# Designing a nanobody against a Caldicellulosiruptor DUF4325 domain-containing protein

Target sequence: MIKLSEFGSIVCSRKNGEIVREKILEEIKNGNIVEINFEGVEMINHSFADEAFGKLLYDLPVDVFKNRIKFIKANDDVKGIIKMAIAERYRLIEEEKKIAV

Starting nanobody, numbered sequentially along the chain: QVQLQESGGGLVQAGGSLRLSCAASGRAFSMLNMGWFRQAPGKEREFVATVKSDGSETVYADFVKGRFTLSRDNAKNMVYLQMNSLKPEDTAVYYCGAAWDVTFDTRESEFDYWGQGTQVTVSS

The predicted pose of the binder on its target:
Amino acid sequence: MIKLSEFGSIVCSRKNGEIVREKILEEIKNGNIVEINFEGVEMINHSFADEAFGKLLYDLPVDVFKNRIKFIKANDDVKGIIKMAIAERYRLIEEEKKIAV
Amino acid sequence: QVQLQESGGGLVQAGGSLRLSCAASGRAFSMLNMGWFRQAPGKEREFVATVKSDGSETVYADFVKGRFTLSRDNAKNMVYLQMNSLKPEDTAVYYCGAAWDVTFDTRESEFDYWGQGTQVTVSS
């Protein structure tokens, strides 16, 4: 379990996002299901969410991402920012495929 | 960007059947939970059914269990709602919705993309 409240109630910056992403990747490498607990987190920003979660789409197969990472206890605003980061990176990856073809 | 287009609505006698279809554009379909909501005149949009992106879990509203069947075809980017034993109370605009599979929930706020809706009218 990764408790994001250890970063505070407002979690920002790409540095913190990179730390979280590396923790997630290490847990996945160890064969674990990763629970990301947002209890006590009131806000995140796009930069954090992109670095922590959006960029996982470059490192993990979609099936691994969907089945091995669980977002728990996120409020609706935080969920919306996570979804936006995922959607934007998914769009960029698909755009890169079109250019490469 | 995900675009959703419903079809299959229409006028049907009570006790009849309709099959609604939802075509999703884009390559994100395998990352999306898909669902159906409906809105009768003067009422709020209400949950009908939803299915997880991999098809592993399907949830129905209490009022439709046993009458409606939700299915998805990830190869064709299609979602289907088979509606049997239709009642006048089922008259509504039916909306296809899609949600990024970050969480799996039945609330309207969970869904990120919506179609334009298709009218279902069940006459007495």

All structures and binding effects here are computed predictions, not laboratory measurements.

## CDR3 at the target's K83

There is reason to expect that D112T makes binding much weaker. The binder's D112 rests against the target's K83 and forms a salt bridge with it. Threonine has no charge to offer the lysine, and this candidate cannot be placed reliably on the target.

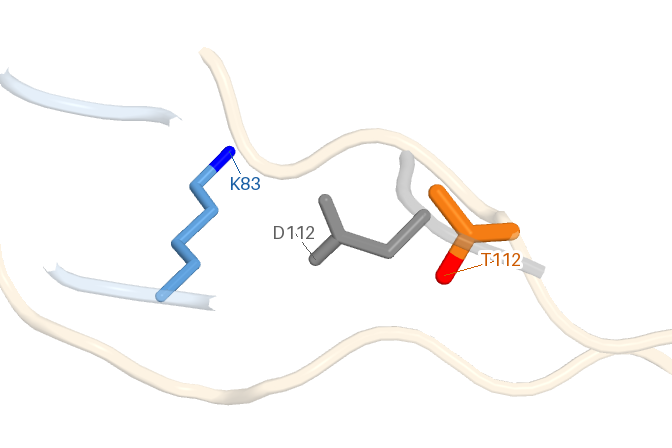
D112T beside the target's K83, with the old side chain in gray, the new one in orange and target residues in blue. Here and below, any dashes link polar atoms that lie close in one sampled model; some don't hold up in repeat predictions, and the text doesn't count them.

D112E may render the binder far less potent than the working design. Glutamate keeps the negative charge but adds a carbon, and the complex is again uncertain. The pairing with K83 may depend on reach as well as charge.

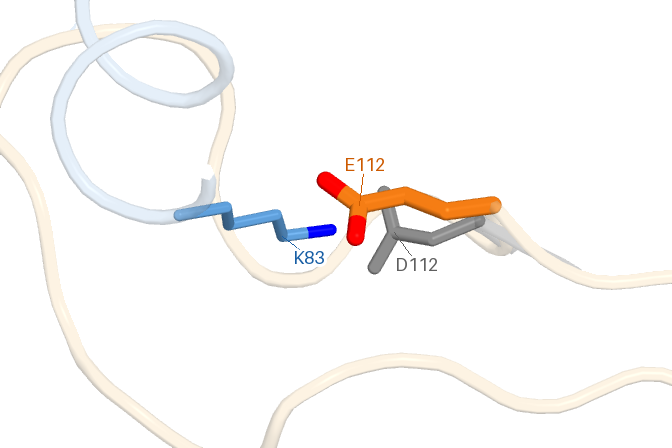
D112E laid onto the earlier design's pose, with the target's K83.

Versus the working design, D112S is predicted to bind much worse. Serine is short and polar but neutral, and it yields no dependable model either. Together these substitutions suggest that the site needs a carboxylate on a short side chain, so D112 stays.

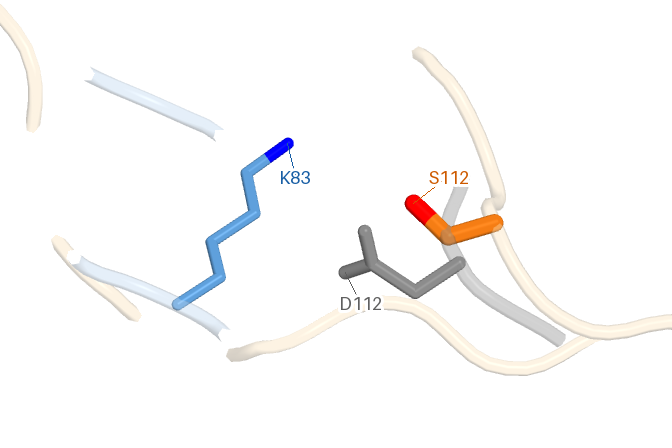
D112S next to the target's K83.

## Around the CDR1 and CDR2 contacts

For M31L, the predicted outcome is a large loss of affinity. The binder's M31 nestles among the target's V62, F65, K66 and Y90. Leucine is also hydrophobic, but it is branched and may not fit where flexible methionine does. No trustworthy structure emerges to confirm this.

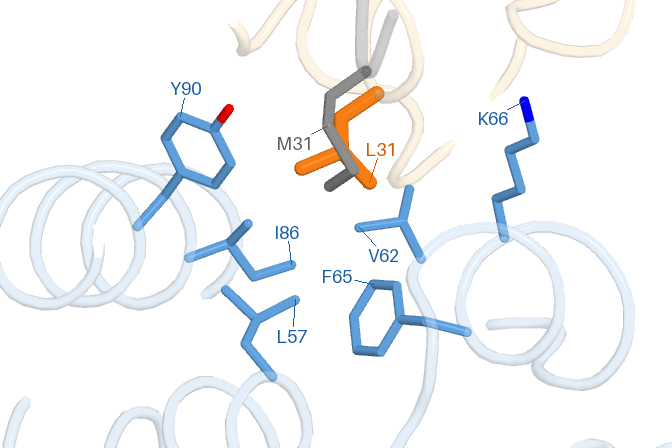
M31L among the target's L57, V62, F65, K66, I86 and Y90.

Put simply, D54S/S109L should make the binder stick less tightly. Binder position 54 only grazes the target's K66 before and after, and 109 makes no lasting contact. Elsewhere, CDR3 gains contacts with the target's K66 and I86 but loses packing against K79, I82 and K83. That trade may be the cost, though neither substitution can be singled out.

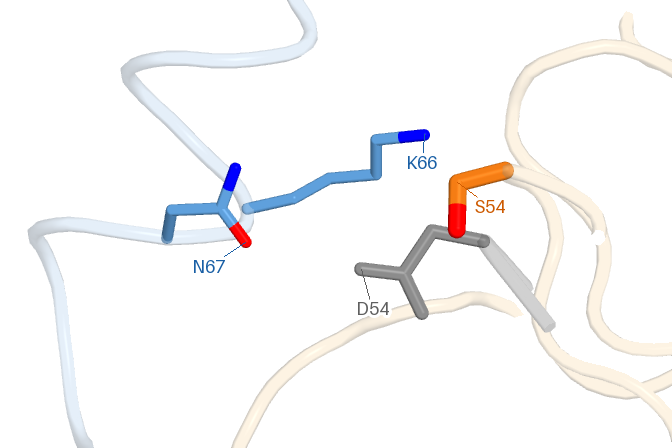
D54S near the target's K66 and N67.

## CDR3 along the target's helix

The computed verdict on Y113F is a large loss. The binder's Y113 merely brushes the target's A87, yet removing its hydroxyl leaves no reliable binding arrangement. So faint a contact does not explain the result.

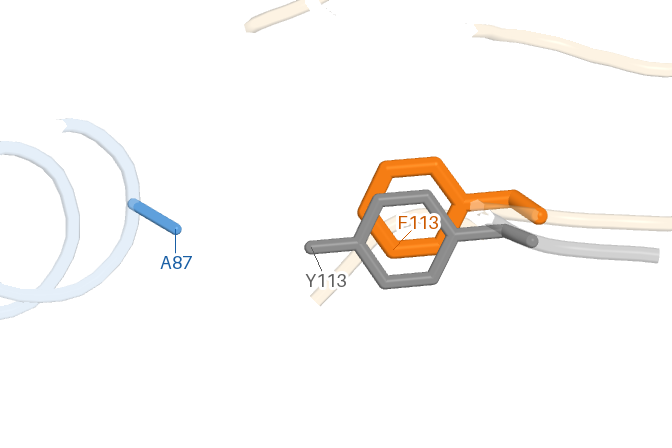
Y113F beside the target's A87.

We can expect D54P/V102L to weaken binding. The binder's V102 sits against the target's F71, I82 and K83, while D54 is peripheral. Leucine moves the side-chain branch outward and proline constrains the backbone. Either could be at fault, and the model is too uncertain to say.

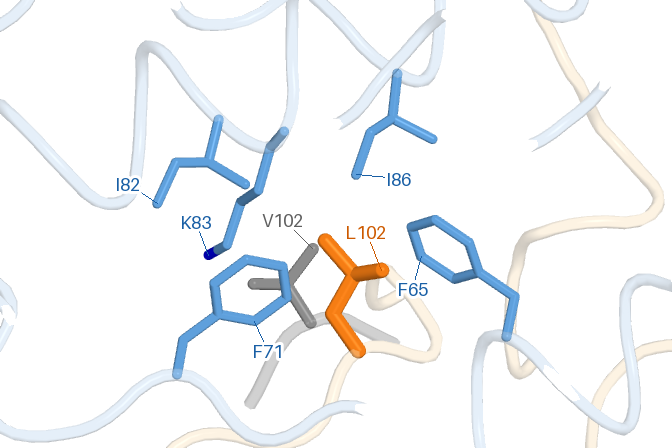
V102L with the target's F65, F71, I82, K83 and I86.

T103N/E110D may leave the binder less potent. The binder's T103 leaned on the target's K79, which N103 hardly reaches. Shortening E110 keeps its salt bridge to K79, drops the one to K83 and puts its charge near the target's acidic D76. Those electrostatics look unfavorable, but the two substitutions are not separated here.

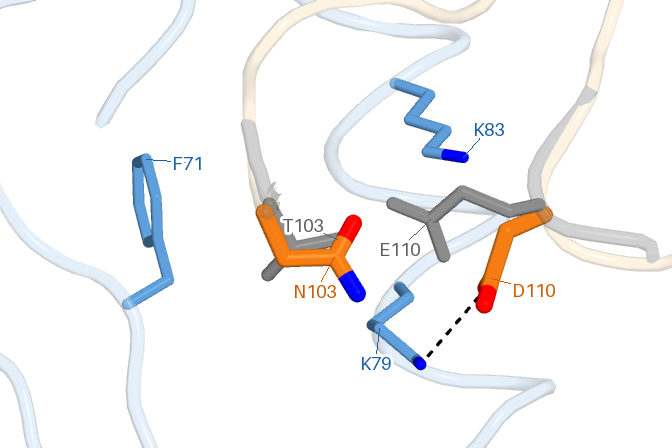
T103N/E110D with the target's F71, K79 and K83.

Compared with the working design, V102I is predicted to bind better. Isoleucine keeps valine's branch near the backbone and adds a carbon. It retains the target's F71 and I82 and exchanges K83 for I86, a more hydrophobic setting that plausibly suits it. V102I joins the working design.

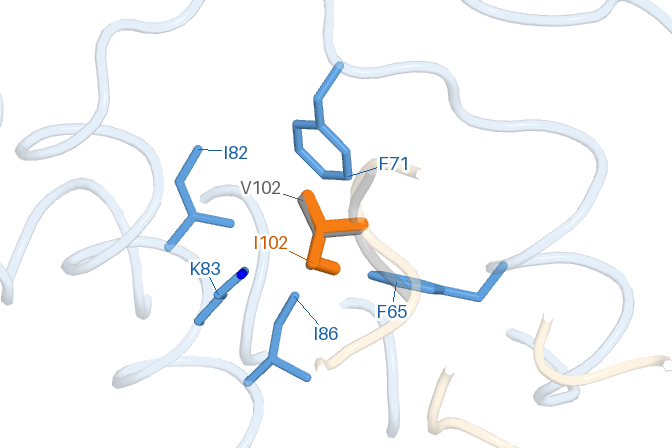
V102I with the target's F65, F71, I82, K83 and I86.

## The target's K66 and Y90

The prediction for S53G is a steep drop in affinity. The binder's S53, in CDR2, hydrogen-bonds to the target's K66. Glycine removes the hydroxyl and makes the backbone more flexible, and the complex no longer models convincingly.

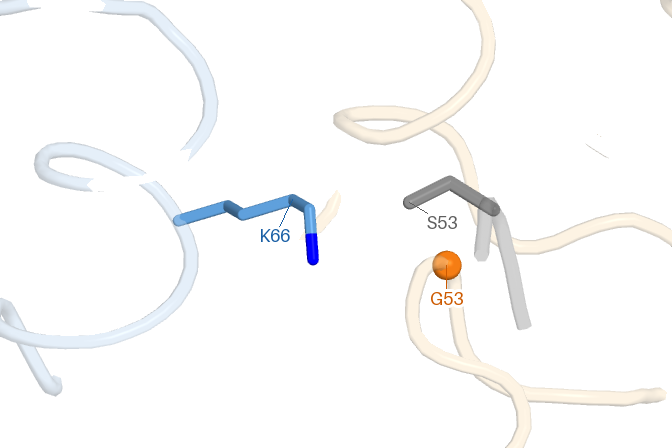
S53G beside the target's K66.

In plain terms, W100D is expected to loosen the binder's grip greatly. The broad ring of W100, in CDR3, covers the target's K83, I86, A87 and Y90. A small, charged aspartate is a poor stand-in on this largely nonpolar surface, which probably explains why no credible complex is found.

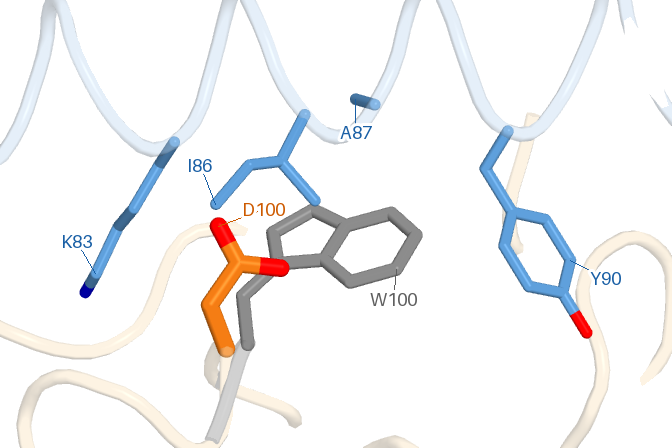
W100D laid onto the earlier design's pose, with the target's K83, I86, A87 and Y90.

S53W comes out as a predicted loss. Tryptophan lies against the target's D63 and K66, but serine's hydrogen bond disappears, as does the one from the binder's S30 backbone to K66. The binder's K52 also ends up near the target's K70, pairing two positive charges. As with glycine, losing the hydroxyl seems costly.

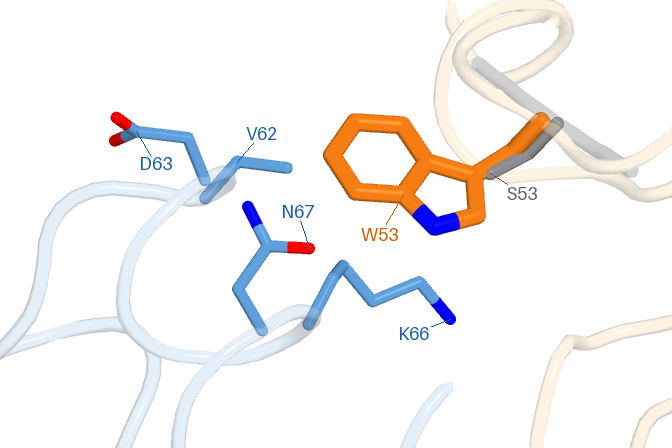
S53W with the target's V62, D63, K66 and N67.

## CDR3 between the target's F71 and K79

There is reason to expect that T103N, now without E110D and alongside I102, strengthens binding. The binder settles into a different position. Residue 103 leaves the target's K79, lies against K70 and makes a backbone-to-backbone hydrogen bond with F71, whose ring also meets the binder's F104.

The binder's R107 loses a salt bridge to the target's D76 but escapes the like-charged K79. Since the new hydrogen bond uses the backbone, asparagine may help by letting the loop reach the target's strand. T103N is carried forward.

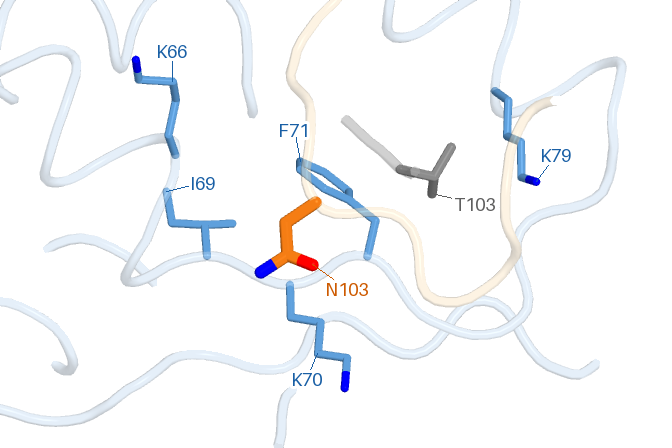
T103N with the target's K66, I69, K70, F71 and K79.

T106N may make the binder far less potent. In the working design, T106 hydrogen-bonds to the target's K79, whereas asparagine only rests against it. In CDR1, R27 loses contact with the target's Y90 and K97, and M31 with K66, so the cost may be spread across the interface.

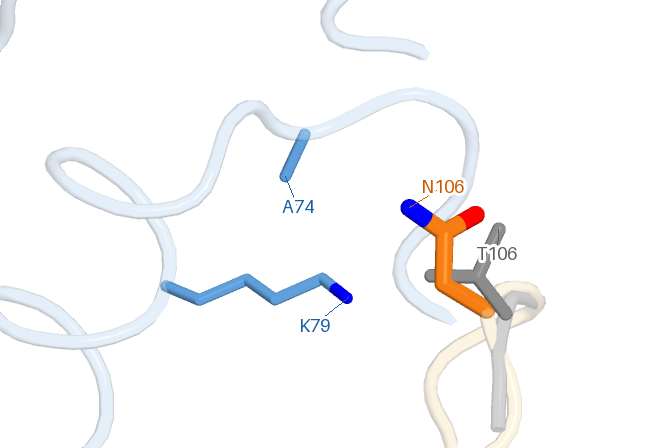
T106N with the target's A74 and K79.

Set against the working design, S30E/T106N is predicted to bind better. E30 keeps the backbone hydrogen bond to the target's K66, while its longer side chain lies along V62 and Y90 and hydrogen-bonds to Y90. N106 now hydrogen-bonds to K79 and to the backbone of the target's A74.

Since T106N alone fared badly, S30E makes the difference in this background, perhaps by steadying CDR1. It is not tested by itself, and both substitutions enter the working design.

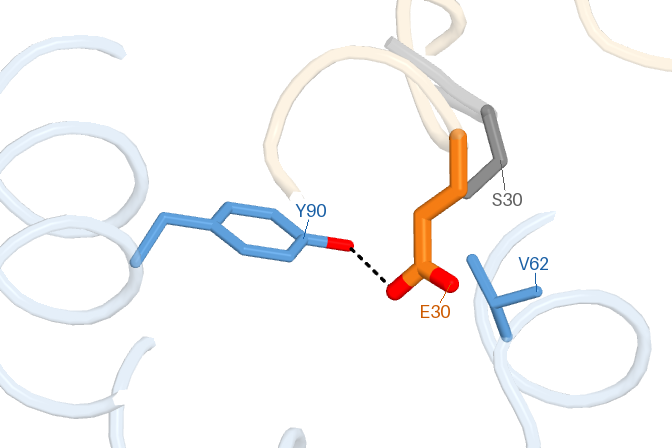
S30E beside the target's V62 and Y90.

## CDR1 and the rim of the interface

For G26E/D54L, the forecast is a loss of affinity. Where glycine skimmed the target's E94, E26 forms a salt bridge with R91, while L54 stays marginal. The binder moves, however, and its E30 loses V62 and the backbone bond to K66 while approaching the acidic E94. The new bridge apparently cannot pay for this, though either substitution could drive the movement.

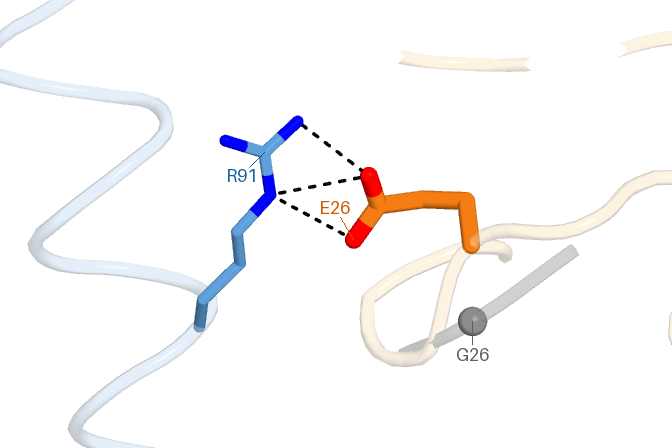
G26E with the target's R91, the old binder laid onto the new pose.

Simply put, Y113E should make the binder hold on less tightly. The light touch on the target's A87 disappears, the binder's D112 no longer rests against K83, and N106 loses its backbone bond to K79. Given the phenylalanine result too, tyrosine may help support CDR3 indirectly.

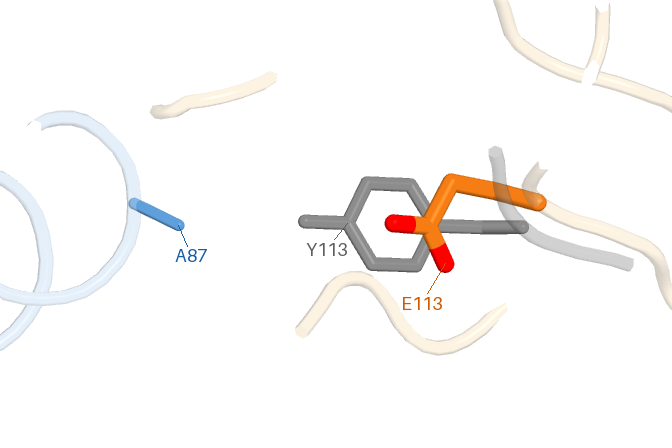
Y113E near the target's A87.

The modelled verdict on A28T/E30D is a loss. T28 adds the target's R91 to alanine's contact with Y90, while the shorter D30 keeps its hydrogen bonds but no longer reaches V62. The binder's W100 also loses the target's I86 and Y90. This lost packing may be the cause, but it cannot be assigned to one substitution.

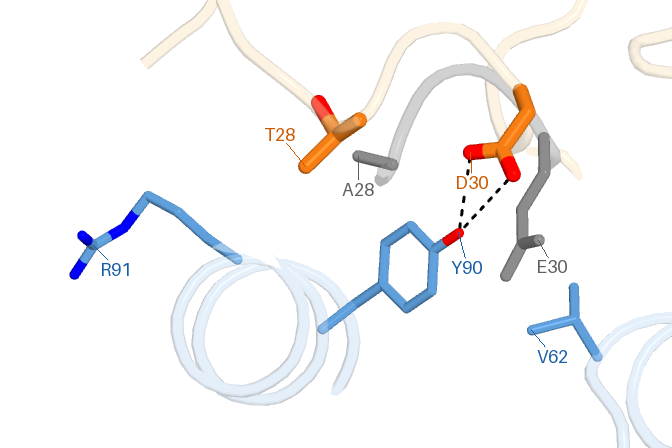
A28T/E30D with the target's V62, Y90 and R91.

## What this target wants

The best design overall carries S30E/V102I/T103N/T106N. It has a confidently modelled interface and is predicted to bind far better than the starting nanobody.

Its sequence: QVQLQESGGGLVQAGGSLRLSCAASGRAFEMLNMGWFRQAPGKEREFVATVKSDGSETVYADFVKGRFTLSRDNAKNMVYLQMNSLKPEDTAVYYCGAAWDINFDNRESEFDYWGQGTQVTVSS

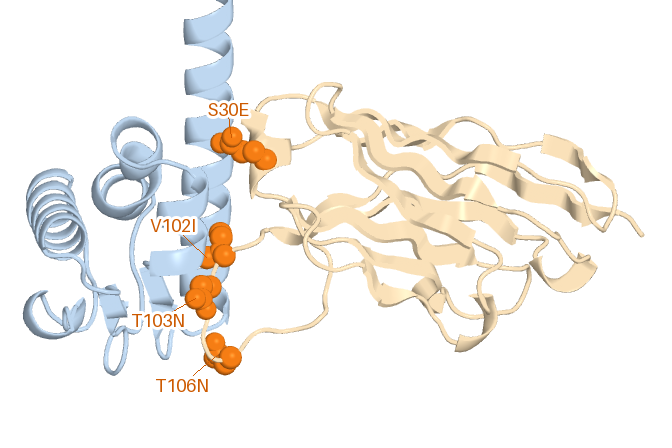
The final complex, with the target in pale blue, the binder in pale orange and side chains that differ from the start as orange spheres.

The predictions favor well-fitted hydrophobic side chains at three binder positions: methionine at 31 against the target's V62, F65, K66 and Y90; tryptophan at 100 across K83, I86, A87 and Y90; and isoleucine at 102 against F71 and I86.

Around these, they favor serine at 53 to hydrogen-bond with the target's K66, and aspartate at 112 to pair with K83. Asparagine at 103 suits a CDR3 that runs along the target's strand, with binder residues 103 and 105 making backbone bonds to F71. Glutamate at 30 reaches V62 and Y90, and asparagine at 106, bonded to A74 and K79, is favored only in its company.

The predictions argue against replacing M31, S53, W100, D112 or the lightly contacting Y113, and even similar residues fare poorly at 31, 112 and 113. They also suggest avoiding like charges across the interface, and new rim contacts that come at the expense of central ones.